Designing a nanobody against PqqD

A phenylalanine on a helix, with a histidine one turn away and a strand running nearby, marks this site on coenzyme PQQ synthesis protein D (PqqD) from Paenibacillus. The binder is a nanobody of 122 residues. Every structure and outcome here is a computed prediction, untested by experiment.

The target sequence is: MASYIHKEKFEVLELDGESVILNADAFMVTTLNEVGSFCWSLLHEPCTIRQMIQTVQTHYAVEDESIEQDIEQFVTHLMDCGLIRHAS

The starting nanobody is: QVQLQESGGGLVQAGGSLRLSCAKSGRTSGPLNMGWFRQAPGKEREFVAAITPNSYITNYADSVKGRFTILRDKGMNTAYLQMNSLEPEDTAVYYCAAGLILSPSEEAWDFWGQGTQVTVSS

Folding the sequences together gives this model.
């Protein structure tokens, strides 16, 4: 099972439960909404998509299948942005 | 076929604000990321901003962060670019784009609009 982690240390600013990630090498700024910021915080350590889904469902007390799809897409987009990598 | 139509461009004085809209129409197999690029005269087209279908992630070129905001309606077919504190250097043709890969690289985007002119006078 694939696990994911922050690709490298980025400068991260938090404001009102949202995160702003500075990618100076790419001249890019990424903002994450509240749920995205929570998921991002889990990636300080190696984390599988299944673990992330379970943690989000427990934290927000939800079991909606749309959350599972959102988290899978979220991880895919972070990979596309070059913000996370495979941990293993 | 996906079609993108920009609107809202025009002439504005420095320090002013402008809001661009991009309407996406046509059939897709799934929701697409939407983004904005711009091209000033004599320069290459450059990334401005992008947003995912569910708005979890927004990306900005560092040159516009804090001044521009990309937004998307709940129907996922319209994206907006709110541009505040405009400077003469923001003068360009602004293009809407849509695609499956969230990237600042223009080659990653599958569909493009015709562009709308934004001119900021000093």
């Amino acid at each position: 099972m694939a696990s994911y982690i922050h690709k490298e240390k980025f400068e991260v600013l938090e404001l009102d439960g949202e995160s702003v990630i500075l990618n100076a090498d790419a001249f890019m700024v990424t903002t994450l909404n509240e749920v995205g910021s929570f998921c991002w915080s889990l990636l300080h350590e190696p984390c599988t998509i299944r673990q992330m889904i379970q943690t989000v469902q427990t934290h927000y007390a939800v079991e909606d299948e749309s959350i599972e799809q959102d988290i899978e897409q979220f991880v895919t987009h972070l990979m596309d942005c070059g913000l996370i990598r495979h941990a293993s | 076929q996906v079609q993108l139509q920009e609107s809202g461009g025009g002439l504005v004085q420095a320090g002013g604000s402008l809001r661009l809209s991009c309407a996406k129409s046509g059939r897709t197999s799934g929701p697409l990321n939407m983004g904005w690029f711009r091209q000033a005269p004599g320069k290459e087209r450059e990334f401005v901003a992008a947003i995912t279908p569910n708005s979890y992630i927004t990306n900005y070129a560092d040159s516009v962060k804090g001044r521009f905001t990309i937004l998307r309606d709940k129907g996922m077919n319209t994206a907006y670019l709110q541009m505040n504190s405009l400077e003469p250097e923001d003068t360009a043709v602004y293009y809407c784009a849509a695609g499956l890969i969230l990237s600042p690289s223009e080659e990653a985007w599958d569909f493009w609009g015709q562009g709308t002119q934004v001119t900021v006078s000093s």

Residues are numbered sequentially along each chain, not by an antibody scheme. At the start, the binder's CDR2 loop and the framework after it form backbone hydrogen bonds along the target from Phe27 to Asn33. Side chains from CDR2 and CDR3 meet the target helix bearing Asp70, Phe74, His77 and Cys81. Each round alters the parent sequence, meaning the best design so far, and only improvements are carried forward.

1. Is the variant with binder Leu102 to Glu predicted to be a poorer binder than the parent sequence? Yes, a poorer binder. This CDR3 leucine rests against target His77 and Cys81, and with glutamate no reliable binding arrangement emerges. A charged group probably sits badly where a nonpolar side chain covers the helix.

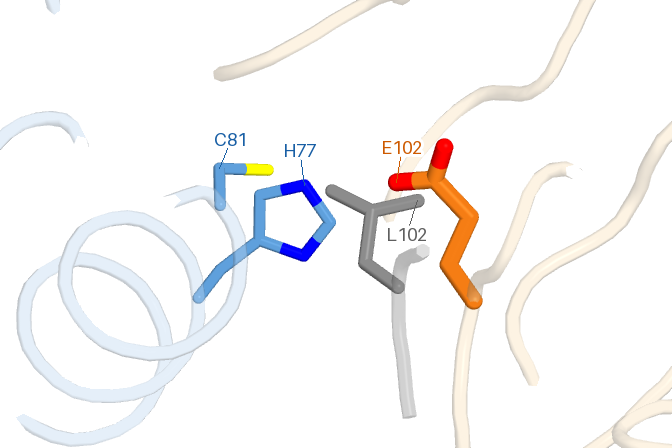
Binder Leu102 to Glu beside target His77 and Cys81, with the old side chain gray, the new one orange and target residues blue. Only one of the repeated predictions is pictured each time, with dashes for its possible hydrogen bonds; the discussion ignores those that don't recur across predictions.

2. What verdict describes the predicted binding consequence of binder Leu100 to Asn? Improvement, and a large one. Both side chains at this CDR3 position only graze target His77, but elsewhere binder Asn54 gains a hydrogen bond to target Asp70. The benefit may therefore be indirect, arising from how the loops settle. This variant becomes the parent sequence.

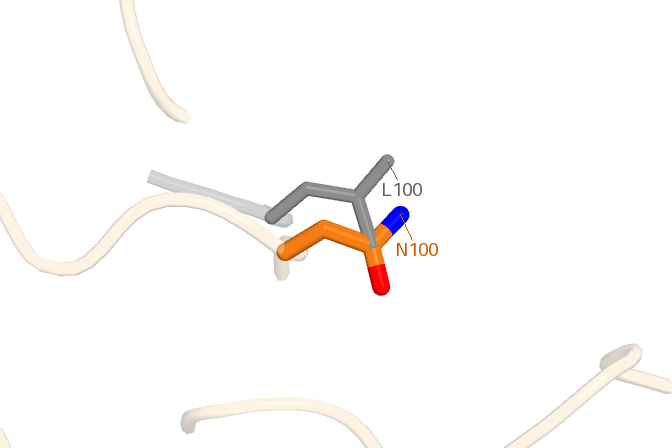
Binder Leu100 to Asn, with no target residue near enough to draw.

3. True or false: with binder Asn54 to Met, predicted binding falls below that of the parent sequence? True, it falls far below. In CDR2, Asn54 donates a hydrogen bond to target Asp70, which the methionine side chain cannot do, and the variant cannot be placed on the target with confidence. The aspartate appears to need a polar partner here.

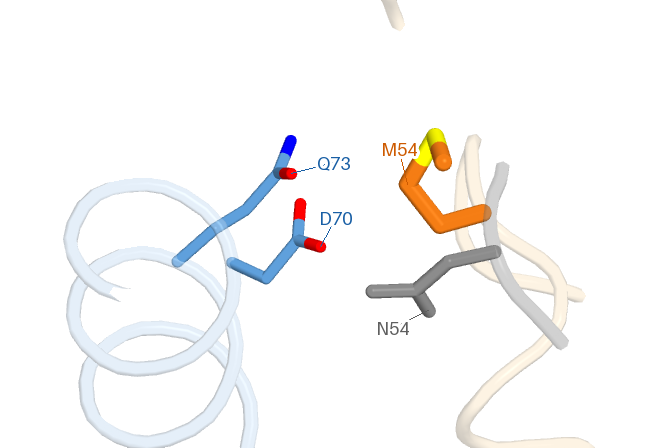
Binder Asn54 to Met, with target Asp70 and Gln73.

4. Would binder Ile57 to Val together with Asn59 to Thr be expected to weaken binding relative to the parent sequence? Yes, much weaker binding is predicted. In the parent's CDR2, Ile57 nestles among target Leu32, Phe74 and Leu78, while Asn59 touches target Met28 and hydrogen-bonds to Thr30. The variant has no dependable docking position. Both new side chains are shorter and may fail to reach these partners, though their effects cannot be separated.

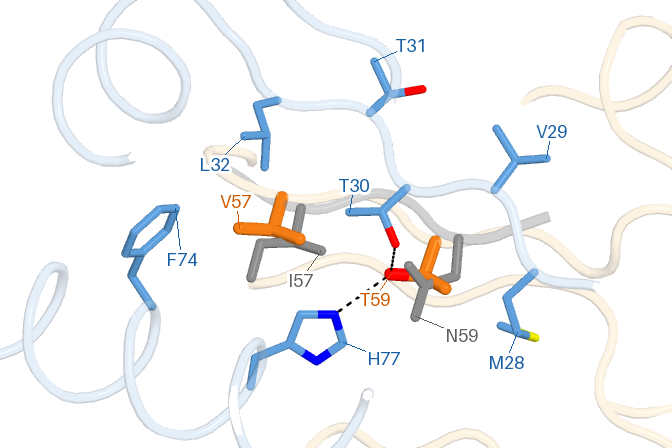
Binder Ile57 to Val and Asn59 to Thr, with target Met28 through Leu32, Phe74 and His77.

5. Do binder Thr58 to Ser and Asn59 to Tyr make a poorer predicted binder than the parent sequence? Yes, a poorer one. Position 58 in CDR2 loses its backbone hydrogen bond with target Thr31 and now hardly meets it. Tyr59 leans on target Thr30, without the asparagine's hydrogen bond or its contact with Met28. The bulky ring may pry the paired strands apart, but either replacement could be responsible.

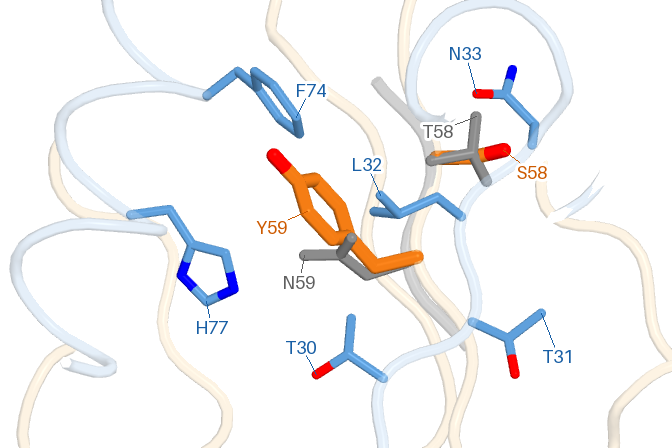
Binder Thr58 to Ser and Asn59 to Tyr near target Thr30 through Asn33, Phe74 and His77, with the old binder laid onto the new pose.

6. What is the modelled effect on binding of binder Asn54 to Tyr with Pro104 to Asn? Decline, and a steep one. In the parent sequence, Asn54 bonds to target Asp70 and Pro104 of CDR3 lies against target Met28. No convincing complex forms with the pair replaced. Tyrosine may be too large beside the aspartate, or losing proline may loosen CDR3.

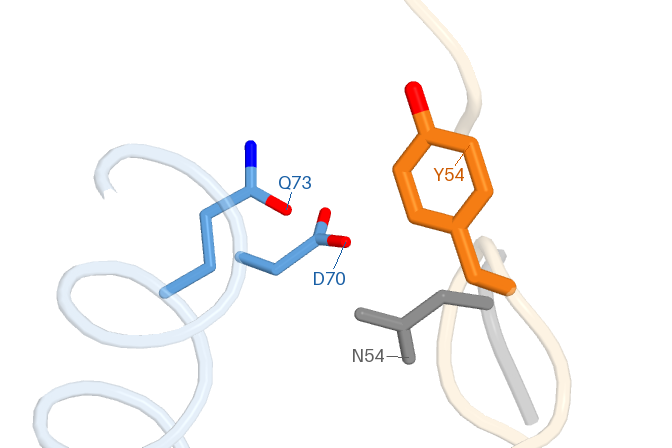
Binder Asn54 to Tyr near target Asp70 and Gln73, with the variant laid onto the earlier design's pose.

7. True or false: with binder Tyr56 to Asn, the nanobody is no longer expected to bind as well as the parent sequence? True, it is predicted to bind less well. This CDR2 tyrosine fits against target Val35, Asp70 and Phe74, and its backbone bonds to that of target Asn33. Asparagine holds no lasting contact, and the binder docks differently. The large ring seems to help fix the binder's orientation.

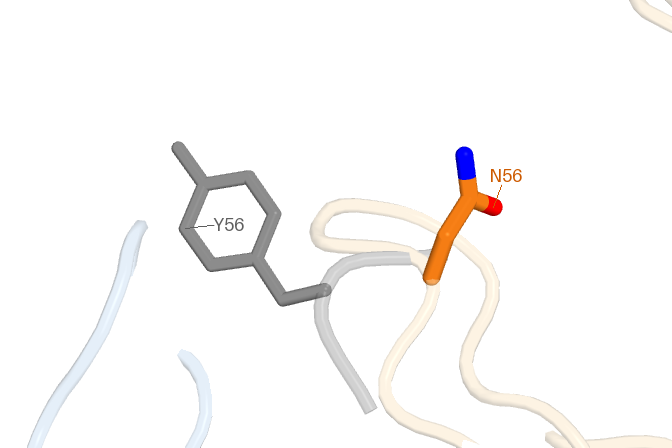
Binder Tyr56 to Asn, with the old binder laid onto the new pose and no target residue near enough to draw.

8. Would one expect binder Leu102 to Met to weaken binding relative to the parent sequence? Yes, far weaker binding is expected. Methionine keeps the contact with target His77 but loses the one with Cys81. Since both side chains are nonpolar, leucine's branched shape probably matters as well as its hydrophobicity.

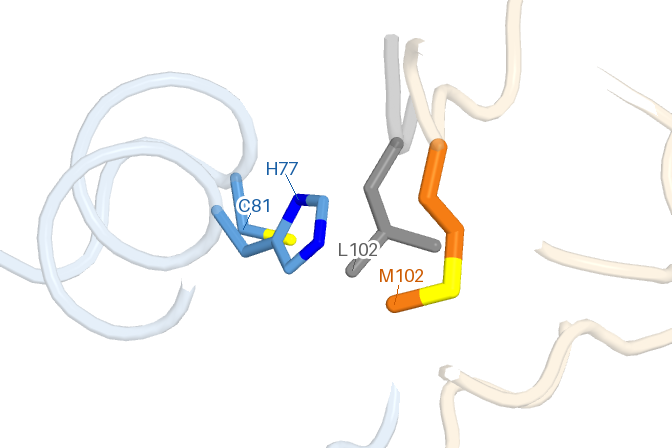
Binder Leu102 to Met, with target His77 and Cys81.

9. Is the variant with binder Thr58 to His and Leu102 to Ile modelled as a poorer binder than the parent sequence? Yes, a much poorer binder. His58 keeps the backbone bond with target Thr31, and binder Tyr60 gains a contact there. Ile102, however, loses hold of target His77 and Cys81. Branching closer to the backbone may spoil the fit, although the histidine could also contribute.

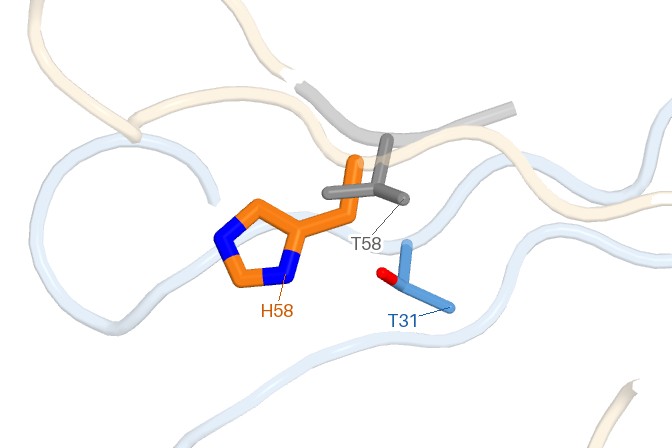
Binder Thr58 to His, with target Thr31.

10. Which verdict sums up the computed binding consequence of binder Leu102 to Thr? Decline, by a wide margin. Leucine spans target His77 and Cys81, whereas the threonine variant finds no trustworthy placement. Threonine is shorter and more polar, so it probably cannot cover the same patch of helix.

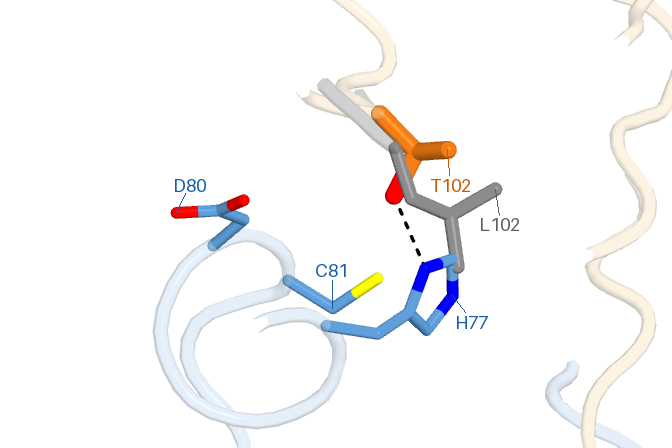
Binder Leu102 to Thr, with target His77, Asp80 and Cys81.

11. True or false: binder Tyr56 to His leaves predicted binding weaker than that of the parent sequence? True, far weaker. The tyrosine's contacts with target Asn33, Val35, Asp70 and Phe74 disappear, and the binder shifts so that histidine merely brushes target Asp16 and Glu18. A smaller, more polar ring apparently cannot fill the tyrosine's place.

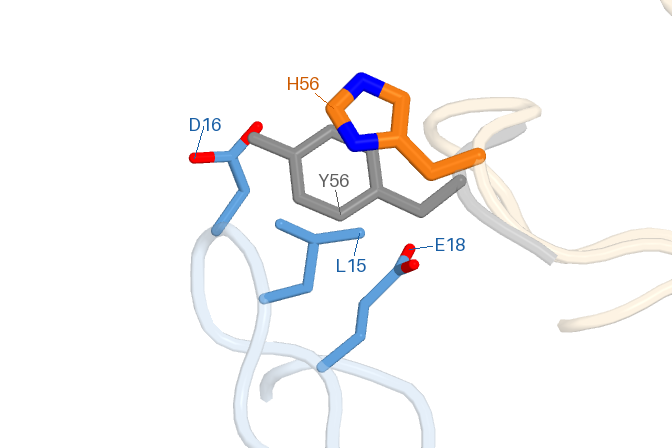
Binder Tyr56 to His near target Leu15, Asp16 and Glu18, with the old binder laid onto the new pose.

12. Would the variant with binder Thr58 to Arg be expected to bind less well than the parent sequence? No, better binding is predicted. Both residues make the same backbone hydrogen bond with target Thr31, an interaction open to many side chains. The contacts do not explain the gain. Arg58 joins the parent sequence.

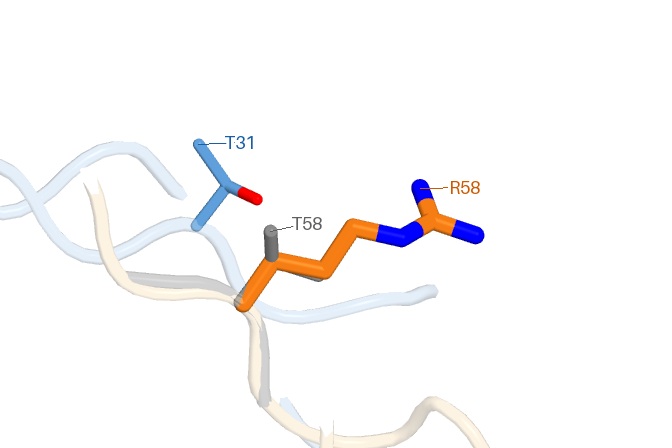
Binder Thr58 to Arg, with target Thr31.

13. Do binder Ser29 to Pro and Asn54 to Lys give a poorer predicted binder than the parent sequence? No, a better one. Lys54 lies against target Asp70 and forms a salt bridge in place of the asparagine's hydrogen bond, while binder Tyr56 gains a hydrogen bond to the same aspartate. Position 29 in CDR1 has no stable target contact before or after. Charge pairing is a plausible cause, but an effect of proline on loop shape cannot be excluded. Both replacements are carried forward.

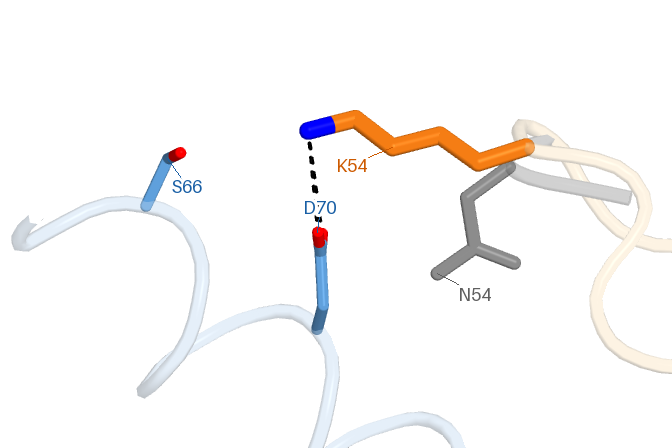
Binder Asn54 to Lys, with target Ser66 and Asp70.

14. What binding consequence is predicted for binder Pro104 to Ala? None, or nearly so. Alanine sits against target Met28 as proline does, suggesting that a small nonpolar side chain is enough here. The parent sequence keeps Pro104.

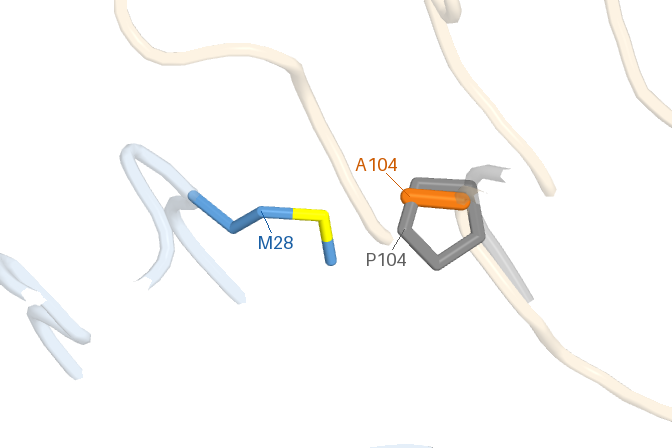
Binder Pro104 to Ala, with target Met28.

15. True or false: with binder Tyr56 to Met and Arg58 to His, modelled binding no longer matches that of the parent sequence? True, it is predicted to be weaker. Both backbone bonds survive, and Met56 still touches target Asn33, Val35 and Phe74. It loses the tyrosine's packing and hydrogen bond with target Asp70, however, and binder Lys54 stops packing there too. A looser hold on the aspartate may be the cost, though the loss of Arg58 may also count.

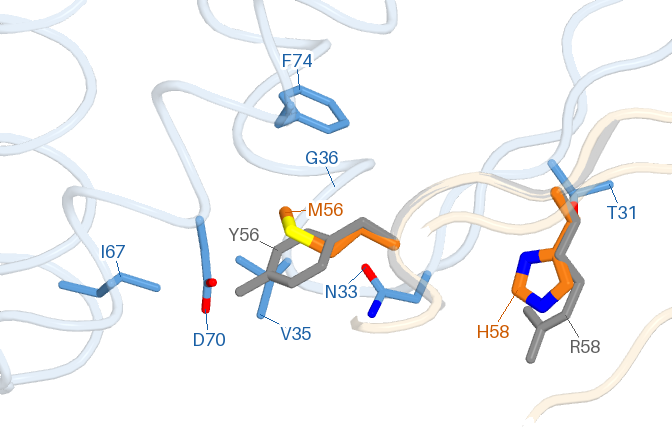
Binder Tyr56 to Met and Arg58 to His, with target residues including Thr31, Asn33, Val35, Asp70 and Phe74.

16. Would one expect binder Ser55 to Leu to reduce binding relative to the parent sequence? Yes, much weaker binding is expected. The CDR2 serine scarcely reaches target Asn33, whereas leucine presses against target Val35, Asp70 and Phe74. These are partners of binder Tyr56, which loses its backbone bond with target Asn33 and its hydrogen bond to Asp70. Leucine seems to gain its contacts by crowding its neighbor.

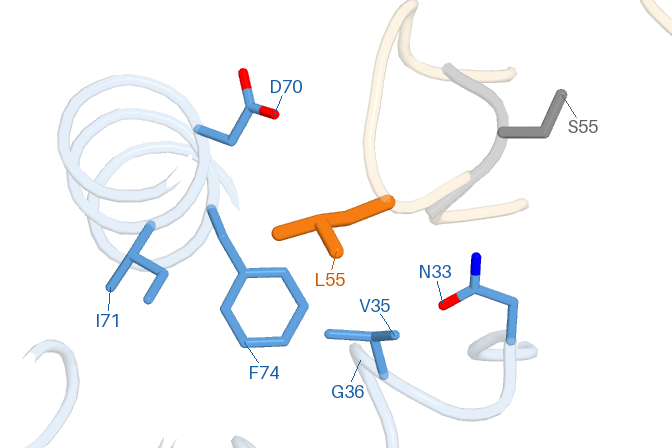
Binder Ser55 to Leu near target residues including Asn33, Val35, Asp70 and Phe74, with the old binder laid onto the new pose.

17. Is the variant with binder Arg58 to Met and Leu102 to Val predicted to be a poorer binder than the parent sequence? Yes, far poorer. Met58 keeps the backbone bond with target Thr31 and adds packing there, while binder Lys54 and Ser55 gain hydrogen bonds to target Ser66 and Asn33, respectively. But Val102 retains only target His77, binder Tyr56 leaves target Phe74, and binder Ile101 leaves target Asp80. Lost packing along the helix probably outweighs the gains, though neither replacement is tested alone.

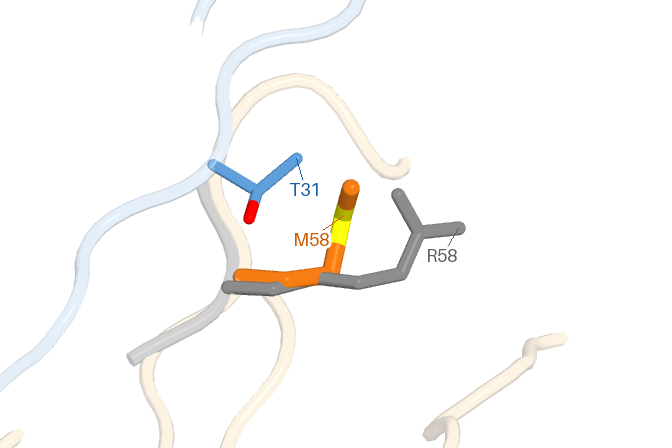
Binder Arg58 to Met, with target Thr31.

18. What verdict describes the expected binding consequence of binder Asn100 to Asp? None, essentially. These similarly sized residues both make only glancing contact with target His77, so the added negative charge seems to matter little at this edge of the interface. The parent sequence keeps Asn100.

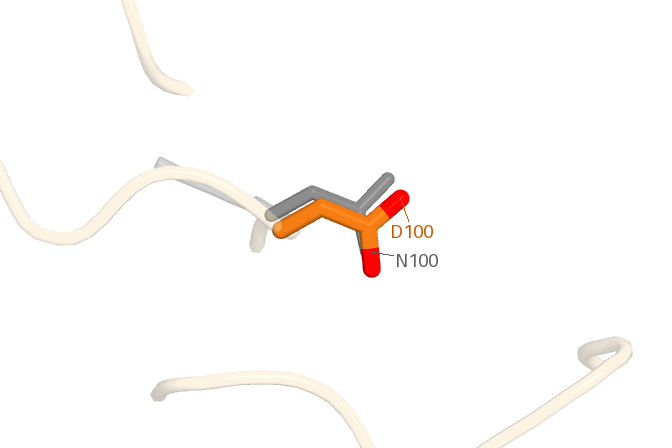
Binder Asn100 to Asp, with no target residue near enough to draw.

The best design carries Ser29 to Pro, Asn54 to Lys, Thr58 to Arg and Leu100 to Asn. It is predicted to bind far better than the starting nanobody, and its interface is modelled with confidence.

Its sequence is: QVQLQESGGGLVQAGGSLRLSCAKSGRTPGPLNMGWFRQAPGKEREFVAAITPKSYIRNYADSVKGRFTILRDKGMNTAYLQMNSLEPEDTAVYYCAAGNILSPSEEAWDFWGQGTQVTVSS

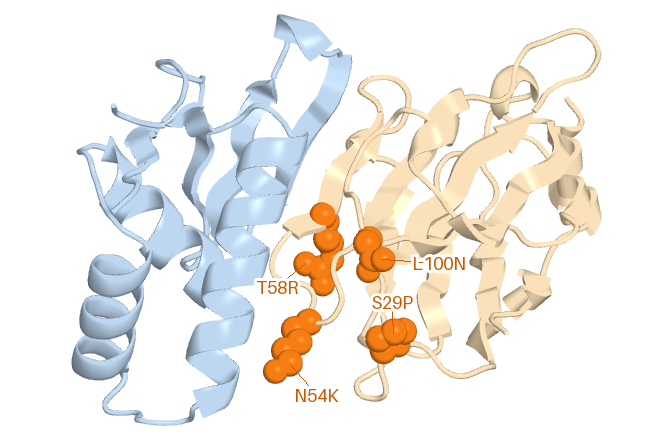
The whole final complex, with the target pale blue, the binder pale orange and the side chains that differ from the start as orange spheres.

The predictions favor a binder that pairs with the target's strand while covering the adjacent helix. Binder residues 56, 58, 60 and 62 make backbone bonds with target Asn33, Thr31, Val29 and Phe27, respectively. Within that stretch, position 56 is best served by tyrosine, whose ring meets target Val35 and Phe74 and which also hydrogen-bonds to Asp70. Arginine is preferred to threonine at 58. Binder Ile57, in the nonpolar patch around target Phe74, and binder Asn59, bonded to target Thr30, look worth keeping, although they are only replaced in pairs of changes.

Along the helix, the predictions favor a hydrogen-bond donor or positive charge at binder position 54, facing target Asp70, and leucine at binder position 102, spanning target His77 and Cys81. In the rest of CDR3, asparagine or aspartate suits position 100, and proline or alanine suits 104. The predictions argue against methionine at 54, a bulky residue such as leucine at 55, smaller polar residues at 56, and even similar nonpolar substitutes for Leu102.